Client: My target is a phytanoyl-CoA dioxygenase family protein from a Gammaproteobacteria bacterium: MDATTPSIEAAVERIGTEGFAVIPNLVDEDRLARLSEDSDALLHPIDQPGLNGTRATGRMFKGLFRSSRAFDDIIVHPTILAVVRGVLVGPKQTESGYSSHYGNAFRDIQLSTTMIKDVQPGEDIRALHQDDGYFPIPRPRQPLAVNTLLAIDPFTVANGATRLVPRSHHWSKKLEPDHDFVTVEMDAGSILIFNGAVWHGRGPNTTADRCRRALNIFYSCSWLRPLDGHYCGLPEADVDRLPAPLKALL

My starting binder is this nanobody: QVQLQESGGGLVQAGGSLRLSCAASGSSISYATFGWYRQAPGKLRELVAAIGKYGAIVYADSVKGRFTISRDNAKNTVYLQMNSLKAEDTAVYYCNARRTRNGRRSDYWGQGTQVTVSS

A model of the two together, with the target as the first chain:
Amino acid sequence: MDATTPSIEAAVERIGTEGFAVIPNLVDEDRLARLSEDSDALLHPIDQPGLNGTRATGRMFKGLFRSSRAFDDIIVHPTILAVVRGVLVGPKQTESGYSSHYGNAFRDIQLSTTMIKDVQPGEDIRALHQDDGYFPIPRPRQPLAVNTLLAIDPFTVANGATRLVPRSHHWSKKLEPDHDFVTVEMDAGSILIFNGAVWHGRGPNTTADRCRRALNIFYSCSWLRPLDGHYCGLPEADVDRLPAPLKALL
Amino acid sequence: QVQLQESGGGLVQAGGSLRLSCAASGSSISYATFGWYRQAPGKLRELVAAIGKYGAIVYADSVKGRFTISRDNAKNTVYLQMNSLKAEDTAVYYCNARRTRNGRRSDYWGQGTQVTVSS
Repeated sequence: MDATTPSIEAAVERIGTEGFAVIPNLVDEDRLARLSEDSDALLHPIDQPGLNGTRATGRMFKGLFRSSRAFDDIIVHPTILAVVRGVLVGPKQTESGYSSHYGNAFRDIQLSTTMIKDVQPGEDIRALHQDDGYFPIPRPRQPLAVNTLLAIDPFTVANGATRLVPRSHHWSKKLEPDHDFVTVEMDAGSILIFNGAVWHGRGPNTTADRCRRALNIFYSCSWLRPLDGHYCGLPEADVDRLPAPLKALL
Repeated sequence: QVQLQESGGGLVQAGGSLRLSCAASGSSISYATFGWYRQAPGKLRELVAAIGKYGAIVYADSVKGRFTISRDNAKNTVYLQMNSLKAEDTAVYYCNARRTRNGRRSDYWGQGTQVTVSS
């Protein structure tokens, strides 16, 4: 075990206390190259010739799950799912006398939304926000969602790495856009995993010519409505053909 | 050096079909993402379709269901099958190869092939 790579249990504990954890080098160089190539293909519709330096808007390929099977292995990555379950469900619950008619369908995690994010050169900051703000349940409340950002390009201060406020997932107060933050730098292939209640945003991309791409996978408690809707927008016939680990998230 | 050569353009009646080809050569091209772009006179170049080496495919909304992109990795050749052509499809079609490393994009372009759709 790499001394700098947290165990699943350590990552879950850190997300519980600090609101976030980084798992360095989740994917190897070969898988990272494939992520880069497939992400470039999907980002072509957003990029136009000459766009560099002419329009500096955030780029997102939304609806990734319904559009491509190329990222499924990351969506069901055993380490990611174990950490997300540890945060949202905790230790696997024993049956509590509930009828097996529905099994544990309401006591698990689900896929909620997926996208590729591409922070372009010259793009301004994204202000602090909370990803679980969609759910109209008063705070304080249990964790409802976990977000993830897998670095396709390195995250640095210069290229718009994530900014976040540690421990803010515990707070019930109104979000303060000007609050102090830390910047989460990480090598390409690393993943940032954070509680949906954490106050976070990102810095500006002040580079002249470096985009910052990330695979963004958002999970939630399985009893909530997923943001991308039923089956994350995939037709039922296509769901029937998916491997069991993916079906379990829908 | 990376070189891209388009072929297969021409004049066709509305409702007809064409197949474009783009042959790529160069030592670094084998891991590139390929795209087809088009540019009509007085307009900006716009994406038509793109394809990754490992199966990611995207189409512009205006061509979905009518155009099909494919690639032959052994030949480093990308194809665009264009069916149900409309007058709006008239443009110079350019092949693109893209490679991104640590966020830095490298784009290579062909010289273009004219597609003219007559009504």

Where does it sit?

Consultant: Against the target's helical stretch from Arg34 to Leu42, the following loop around His44, and a patch from Asp209 to Arg213. Numbering runs sequentially along each chain, without an antibody scheme. All structures and binding effects here are computed estimates, untested by experiment.

Client: Does the A56L, V58N variant, in CDR2, gain or lose affinity relative to the start?

Consultant: It gains predicted affinity and becomes the parent, the design to build on and beat. Leu56 keeps alanine's contacts with target Asp38 and Leu42 and adds Ala41 and Phe71, plausibly filling a hydrophobic patch. Asn58 retains target Leu42 but loses Pro45. Neither replacement earns sole credit.

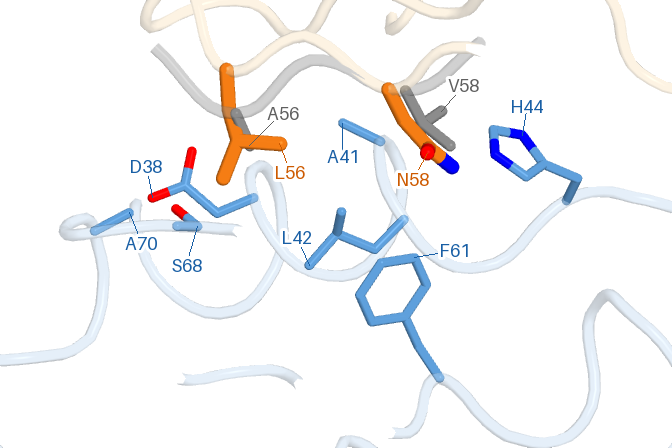
A56L and V58N near target Asp38, Ala41, Leu42 and His44, with old side chains gray, new ones orange and target residues blue. The close-ups each come from a single predicted structure, whose polar contacts are dashed; the description keeps to bonds found in a majority of the models.

Client: Does Y31D in CDR1 with R98H in CDR3 make a weaker binder?

Consultant: A stronger one, the prediction says, so both carry forward. Like arginine, His98 hydrogen-bonds to the backbone of target Asp40 and Leu43, and it also packs against Asp40. Asp31 puts a like charge near target Glu37, which tyrosine only grazed, so histidine seems the likelier contributor.

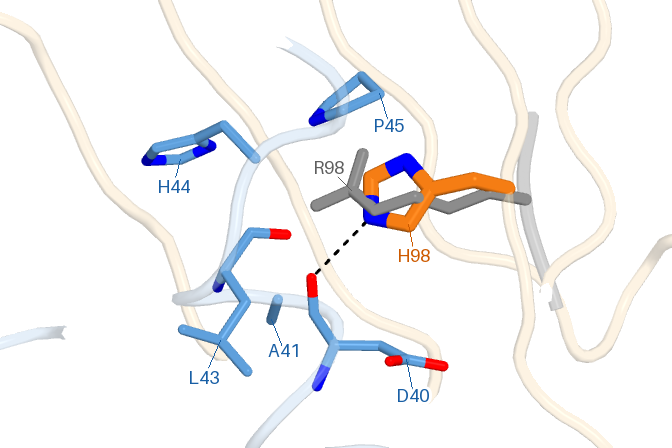
R98H beside target Asp40, Leu43 and Pro45.

Client: Should I expect L56M with CDR3's R104L to leave binding intact, or change it?

Consultant: Expect it intact; the parent stays. Met56 keeps leucine's contacts and, in this comparison, adds target Ser68 and Phe71. Leu104 loses a salt bridge to target Asp209 but removes a positive charge beside Arg210. These effects may cancel.

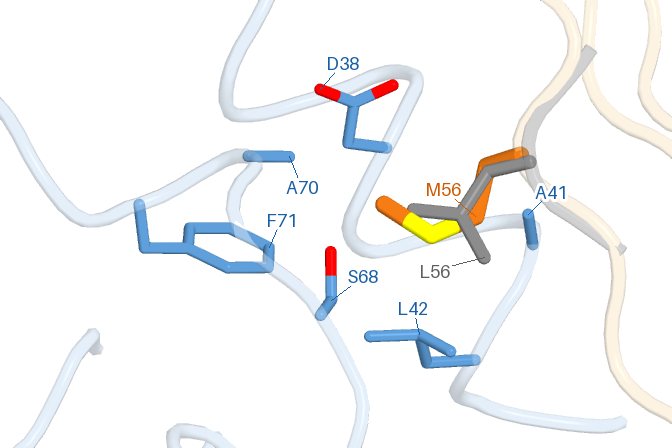
L56M among target Leu42, Ser68 and Phe71.

Client: Does binding get worse or better with N58R and, in CDR3, T100G?

Consultant: Much worse, by prediction. Arg58 trades a hydrogen bond with target His44 for one to Leu42's backbone, and reaches Phe61. Gly100 loses threonine's side-chain bond to target Asp40 and its packing against Arg213, and may also loosen the loop.

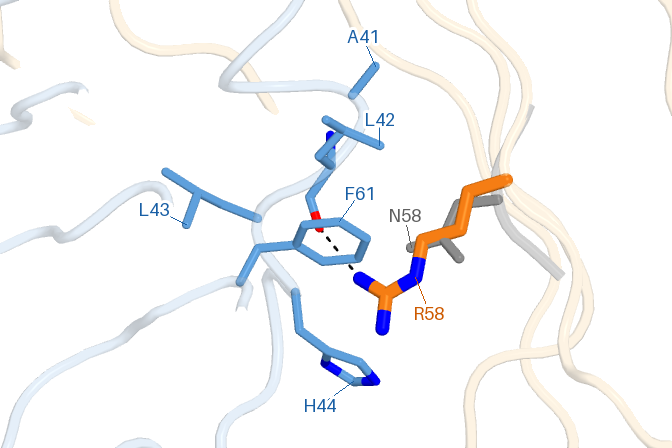
N58R near target Leu42, His44 and Phe61.

Client: If built, would the H98R, T100Y variant beat the parent?

Consultant: Probably not; it is predicted to fall far short. Its placement is too uncertain to read contacts from. Earlier designs accommodate Arg98, so I suspect tyrosine is too bulky for threonine's place by target Asp40 and Arg213.

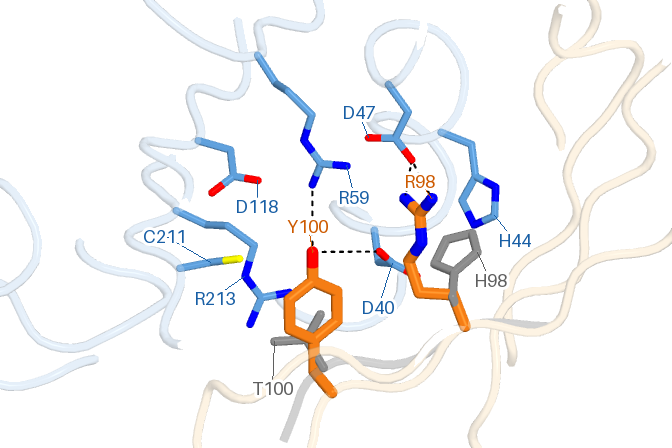
H98R and T100Y with target Asp40, His44 and Arg213.

Client: True or false: a variant with CDR2's Y54H, plus L56A and R104M, binds about as well as the parent?

Consultant: False; modeled binding is far worse. His54 still touches target Arg34 and hydrogen-bonds to Glu37, but Ala56 gives up Asp38 and Leu42, merely brushing Ala41. Met104 loses the salt bridge to target Asp209. Since the Leu104 variant tolerates that loss, the CDR2 replacements look more suspect.

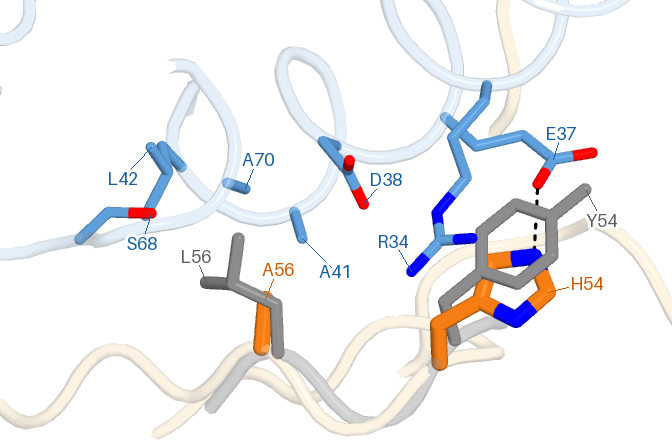
Y54H and L56A along target Arg34, Glu37, Ala41 and Leu42.

Client: Do H98I and N102G, both in CDR3, lose or gain affinity?

Consultant: They lose a great deal of predicted affinity. Gly102 preserves the backbone hydrogen bond to target Arg210. Ile98 touches target Asp40, but its nonpolar side chain cannot bond to the Asp40 and Leu43 backbone, which may explain the drop.

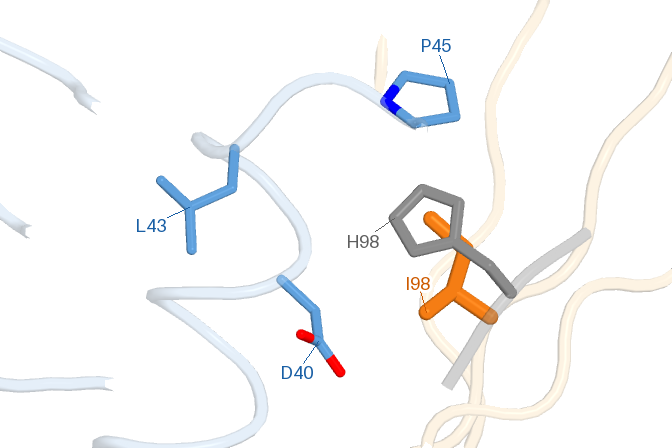
H98I beside target Asp40, Leu43 and Pro45.

Client: Do Y54S and T100I make this a weaker binder?

Consultant: Yes, weaker in the prediction. Ser54 exchanges tyrosine's packing against target Arg34 and Glu37 for a hydrogen bond to Asp38. Ile100 still meets target Arg213 but no longer hydrogen-bonds to Asp40, suggesting threonine's hydroxyl matters as well as its shape.

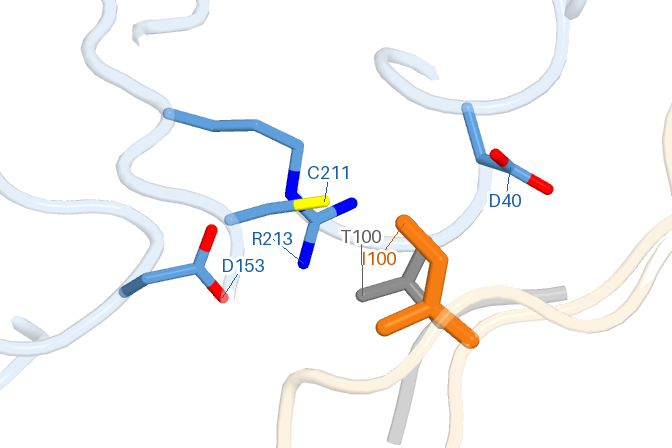
T100I near target Asp40 and Arg213.

Client: Would G52N in CDR2, with N96L and G103T in CDR3, leave binding intact?

Consultant: Expect a large change for the worse. Each adds contacts: Asn52 with target Glu37 and Asp38, Leu96 more firmly with Pro45, and Thr103 with Asp153 and Arg210. However, binder His98 loses target Leu43 and Pro45. The extra bulk may disturb the existing fit.

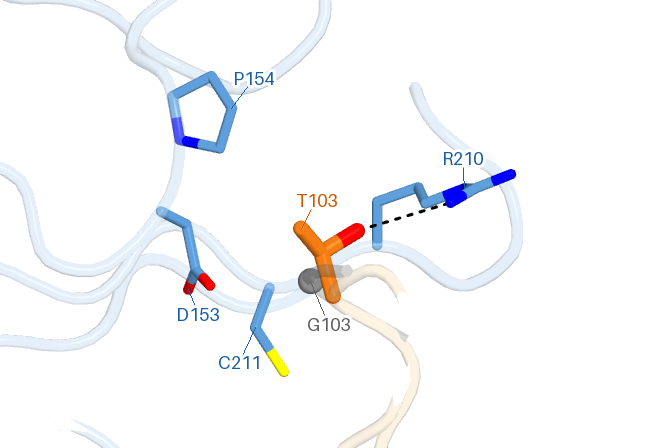
G103T among target Asp153, Arg210 and Cys211.

Client: Is binding worse or better with CDR2's K53V and H98F?

Consultant: Worse, as modeled. Val53 rests against target Glu37 as lysine does. Phe98 touches target Asp40 but lacks histidine's bonds to the backbone, so a ring alone seems insufficient. Gains elsewhere, including a salt bridge from binder Arg101 to target Glu37, apparently do not compensate.

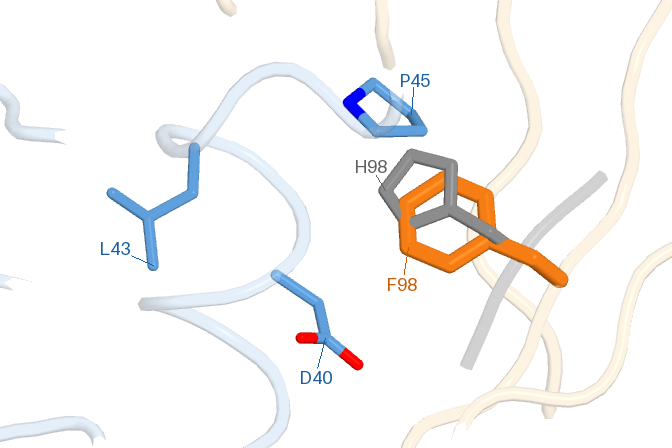
H98F beside target Asp40, Leu43 and Pro45.

Client: Would a variant with Y54D and CDR3's R105G outdo the parent?

Consultant: No, it is expected to fall far short, and no reliable binding arrangement emerges. In the parent, Tyr54 lies against target Arg34 and Glu37, while Arg105 bonds to Leu43's backbone and touches Pro45. Repulsion from Glu37 or a floppier CDR3 could be responsible.

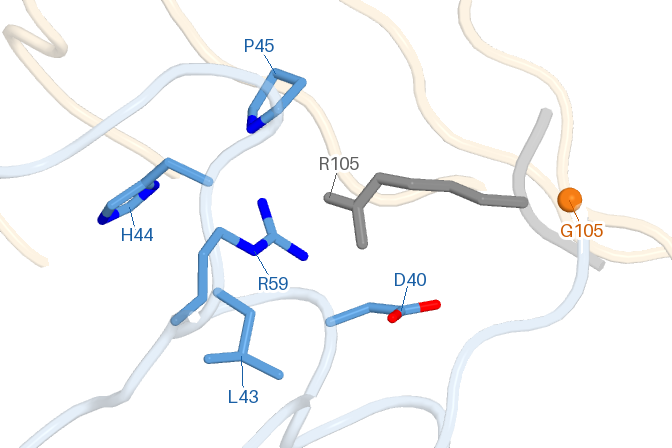
R105G, with the variant laid onto the parent's pose, near target Leu43 and Pro45.

Client: True or false: CDR1's F34M, with N102D and R105L, leaves binding about equal?

Consultant: False; this variant is predicted to bind better and becomes the parent. Binder position 34 makes no lasting target contact either way, and Asp102 keeps the backbone bond to target Arg210. Leu105 loses the bond to target Leu43, only skimming Pro45, Asp209 and Cys211. The benefit may be indirect: binder Arg99 gains a salt bridge to target Glu37, and binder Asp107 meets Pro45.

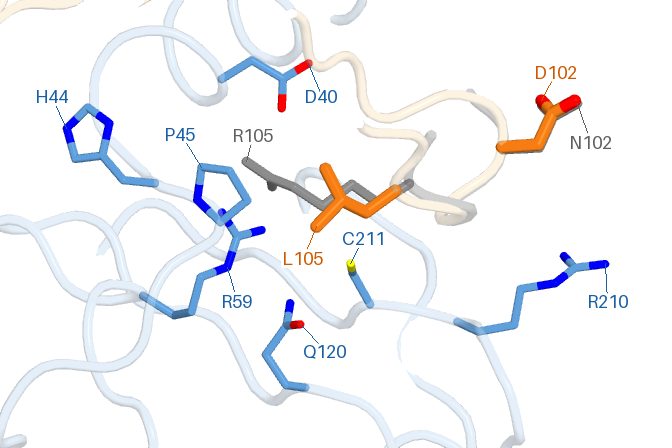
N102D and R105L near target Pro45, Arg210 and Cys211.

Client: Does the Y54W, L56N variant gain or lose affinity against this parent?

Consultant: It loses heavily in the prediction, with no trustworthy placement. Asparagine puts a polar group where leucine meets target Ala41, Leu42 and Phe71, and tryptophan may fit poorly by Arg34 and Glu37. Both explanations are inferences from the parent.

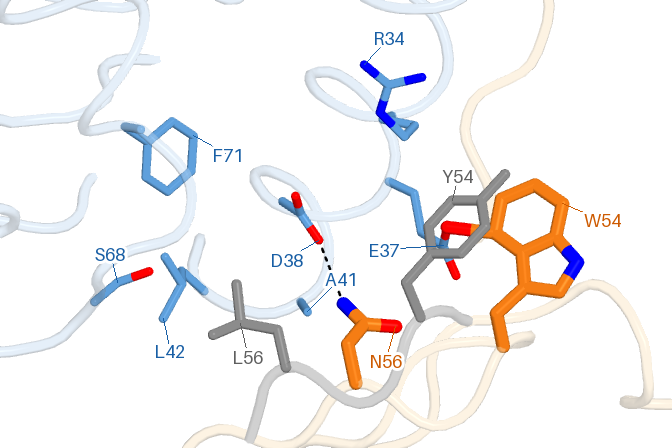
Y54W and L56N with target Arg34, Glu37, Leu42 and Phe71.

Client: Do G103L and L105M weaken the binder?

Consultant: Yes, predicted binding is far weaker, and the variant's position is unresolved. The parent's Gly103 hydrogen-bonds backbone to backbone with target Cys211, a close approach that leucine might obstruct. Met105's share cannot be separated.

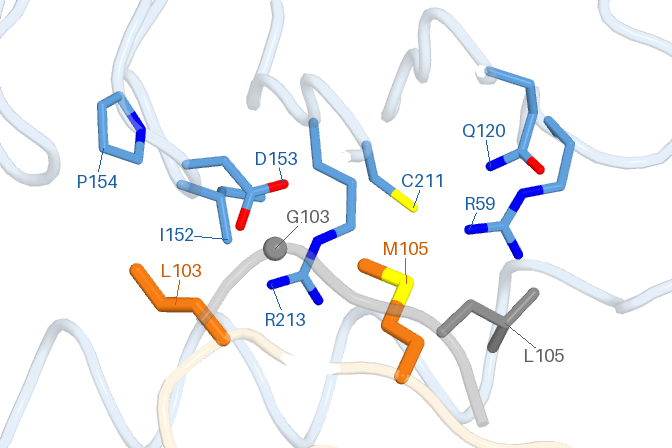
G103L and L105M, with the variant laid onto the parent's pose, near target Asp153, Cys211 and Arg213.

Client: Should I expect Y54F and L105P to preserve binding or change it?

Consultant: Expect a change for the worse. Phe54 keeps tyrosine's contacts with target Arg34 and Glu37, and Pro105 settles against Ile46 and Cys211. But hydrogen bonds from binder Tyr37 to target His44 and binder His98 to target Asp40 disappear, perhaps because proline constrains CDR3.

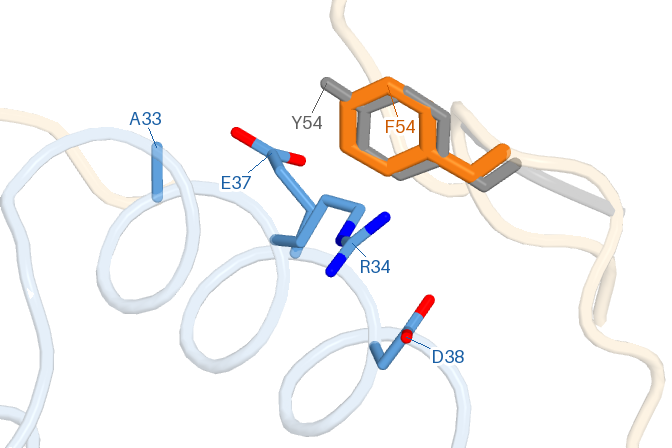
Y54F beside target Arg34 and Glu37.

Client: Does binding get better or worse with Y54D and CDR3's D107L?

Consultant: Far worse, the prediction suggests. Leu107 retains contact with target Pro45, but Asp54 loses tyrosine's hold on the helix. The binder shifts, and its Tyr37 loses the bond to target His44. Both Asp54 variants fare badly, consistent with repulsion near target Glu37, though neither isolates it.

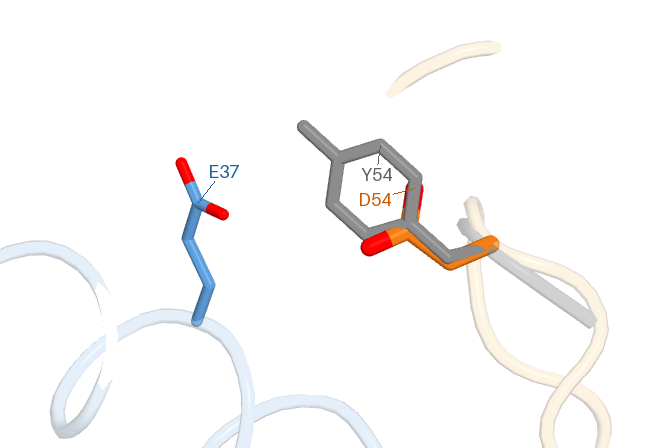
Y54D near target Glu37, with the parent laid onto the new pose.

Client: If built, would the R104S, L105D variant beat the parent?

Consultant: Probably not; computed binding falls far short, without a dependable structure of the complex. Removing Arg104's salt bridge to target Asp209 while adding a negative charge nearby may make the loop a poor electrostatic match.

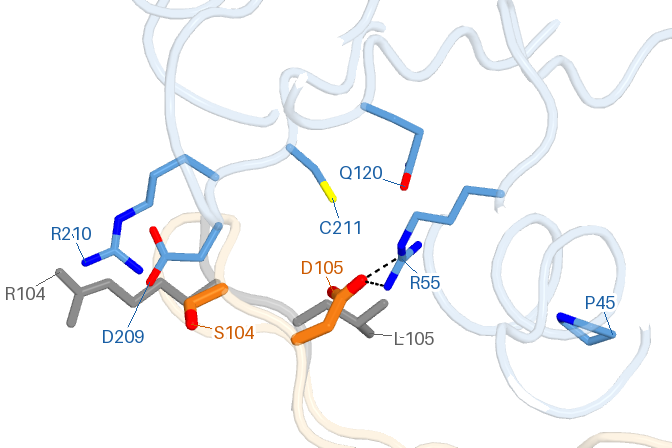
R104S and L105D near target Asp209, Arg210 and Cys211.

Client: Which design is best overall?

Consultant: The one carrying Y31D, F34M, A56L, V58N, R98H, N102D and R105L. It has a confidently modeled interface and is predicted to bind far better than the start: QVQLQESGGGLVQAGGSLRLSCAASGSSISDATMGWYRQAPGKLRELVAAIGKYGLINYADSVKGRFTISRDNAKNTVYLQMNSLKAEDTAVYYCNAHRTRDGRLSDYWGQGTQVTVSS

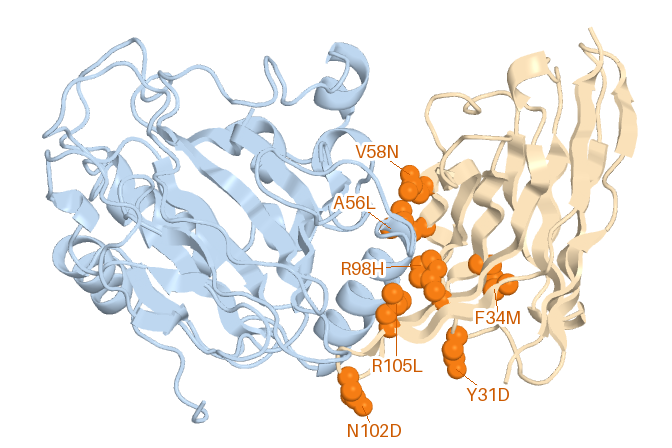
The final complex, target pale blue and binder pale orange, with side chains that differ from the start as orange spheres.

Client: What does this target want from a binder?

Consultant: Along the target helix, the predictions favor Tyr54 against Arg34 and Glu37, and leucine or methionine at binder position 56 against Ala41, Leu42 and Phe71. Around target Asp40 they favor hydrogen bonding, from His98 to the backbone and from Thr100 to the side chain. Binder Tyr37, in the framework, and Asn58 hold target His44, while a small Gly103 lies against target Cys211. Binder Arg104 appears replaceable by leucine, at least alongside Met56.

The predictions argue against an acid at binder position 54, small or polar residues at 56, nonpolar ones at 98, losing threonine at 100, and bulk at 103. Because every variant combines replacements, these preferences are inferred. Overall, they favor preserving the hydrogen bonds around target Asp40 and His44 over adding contacts at their expense.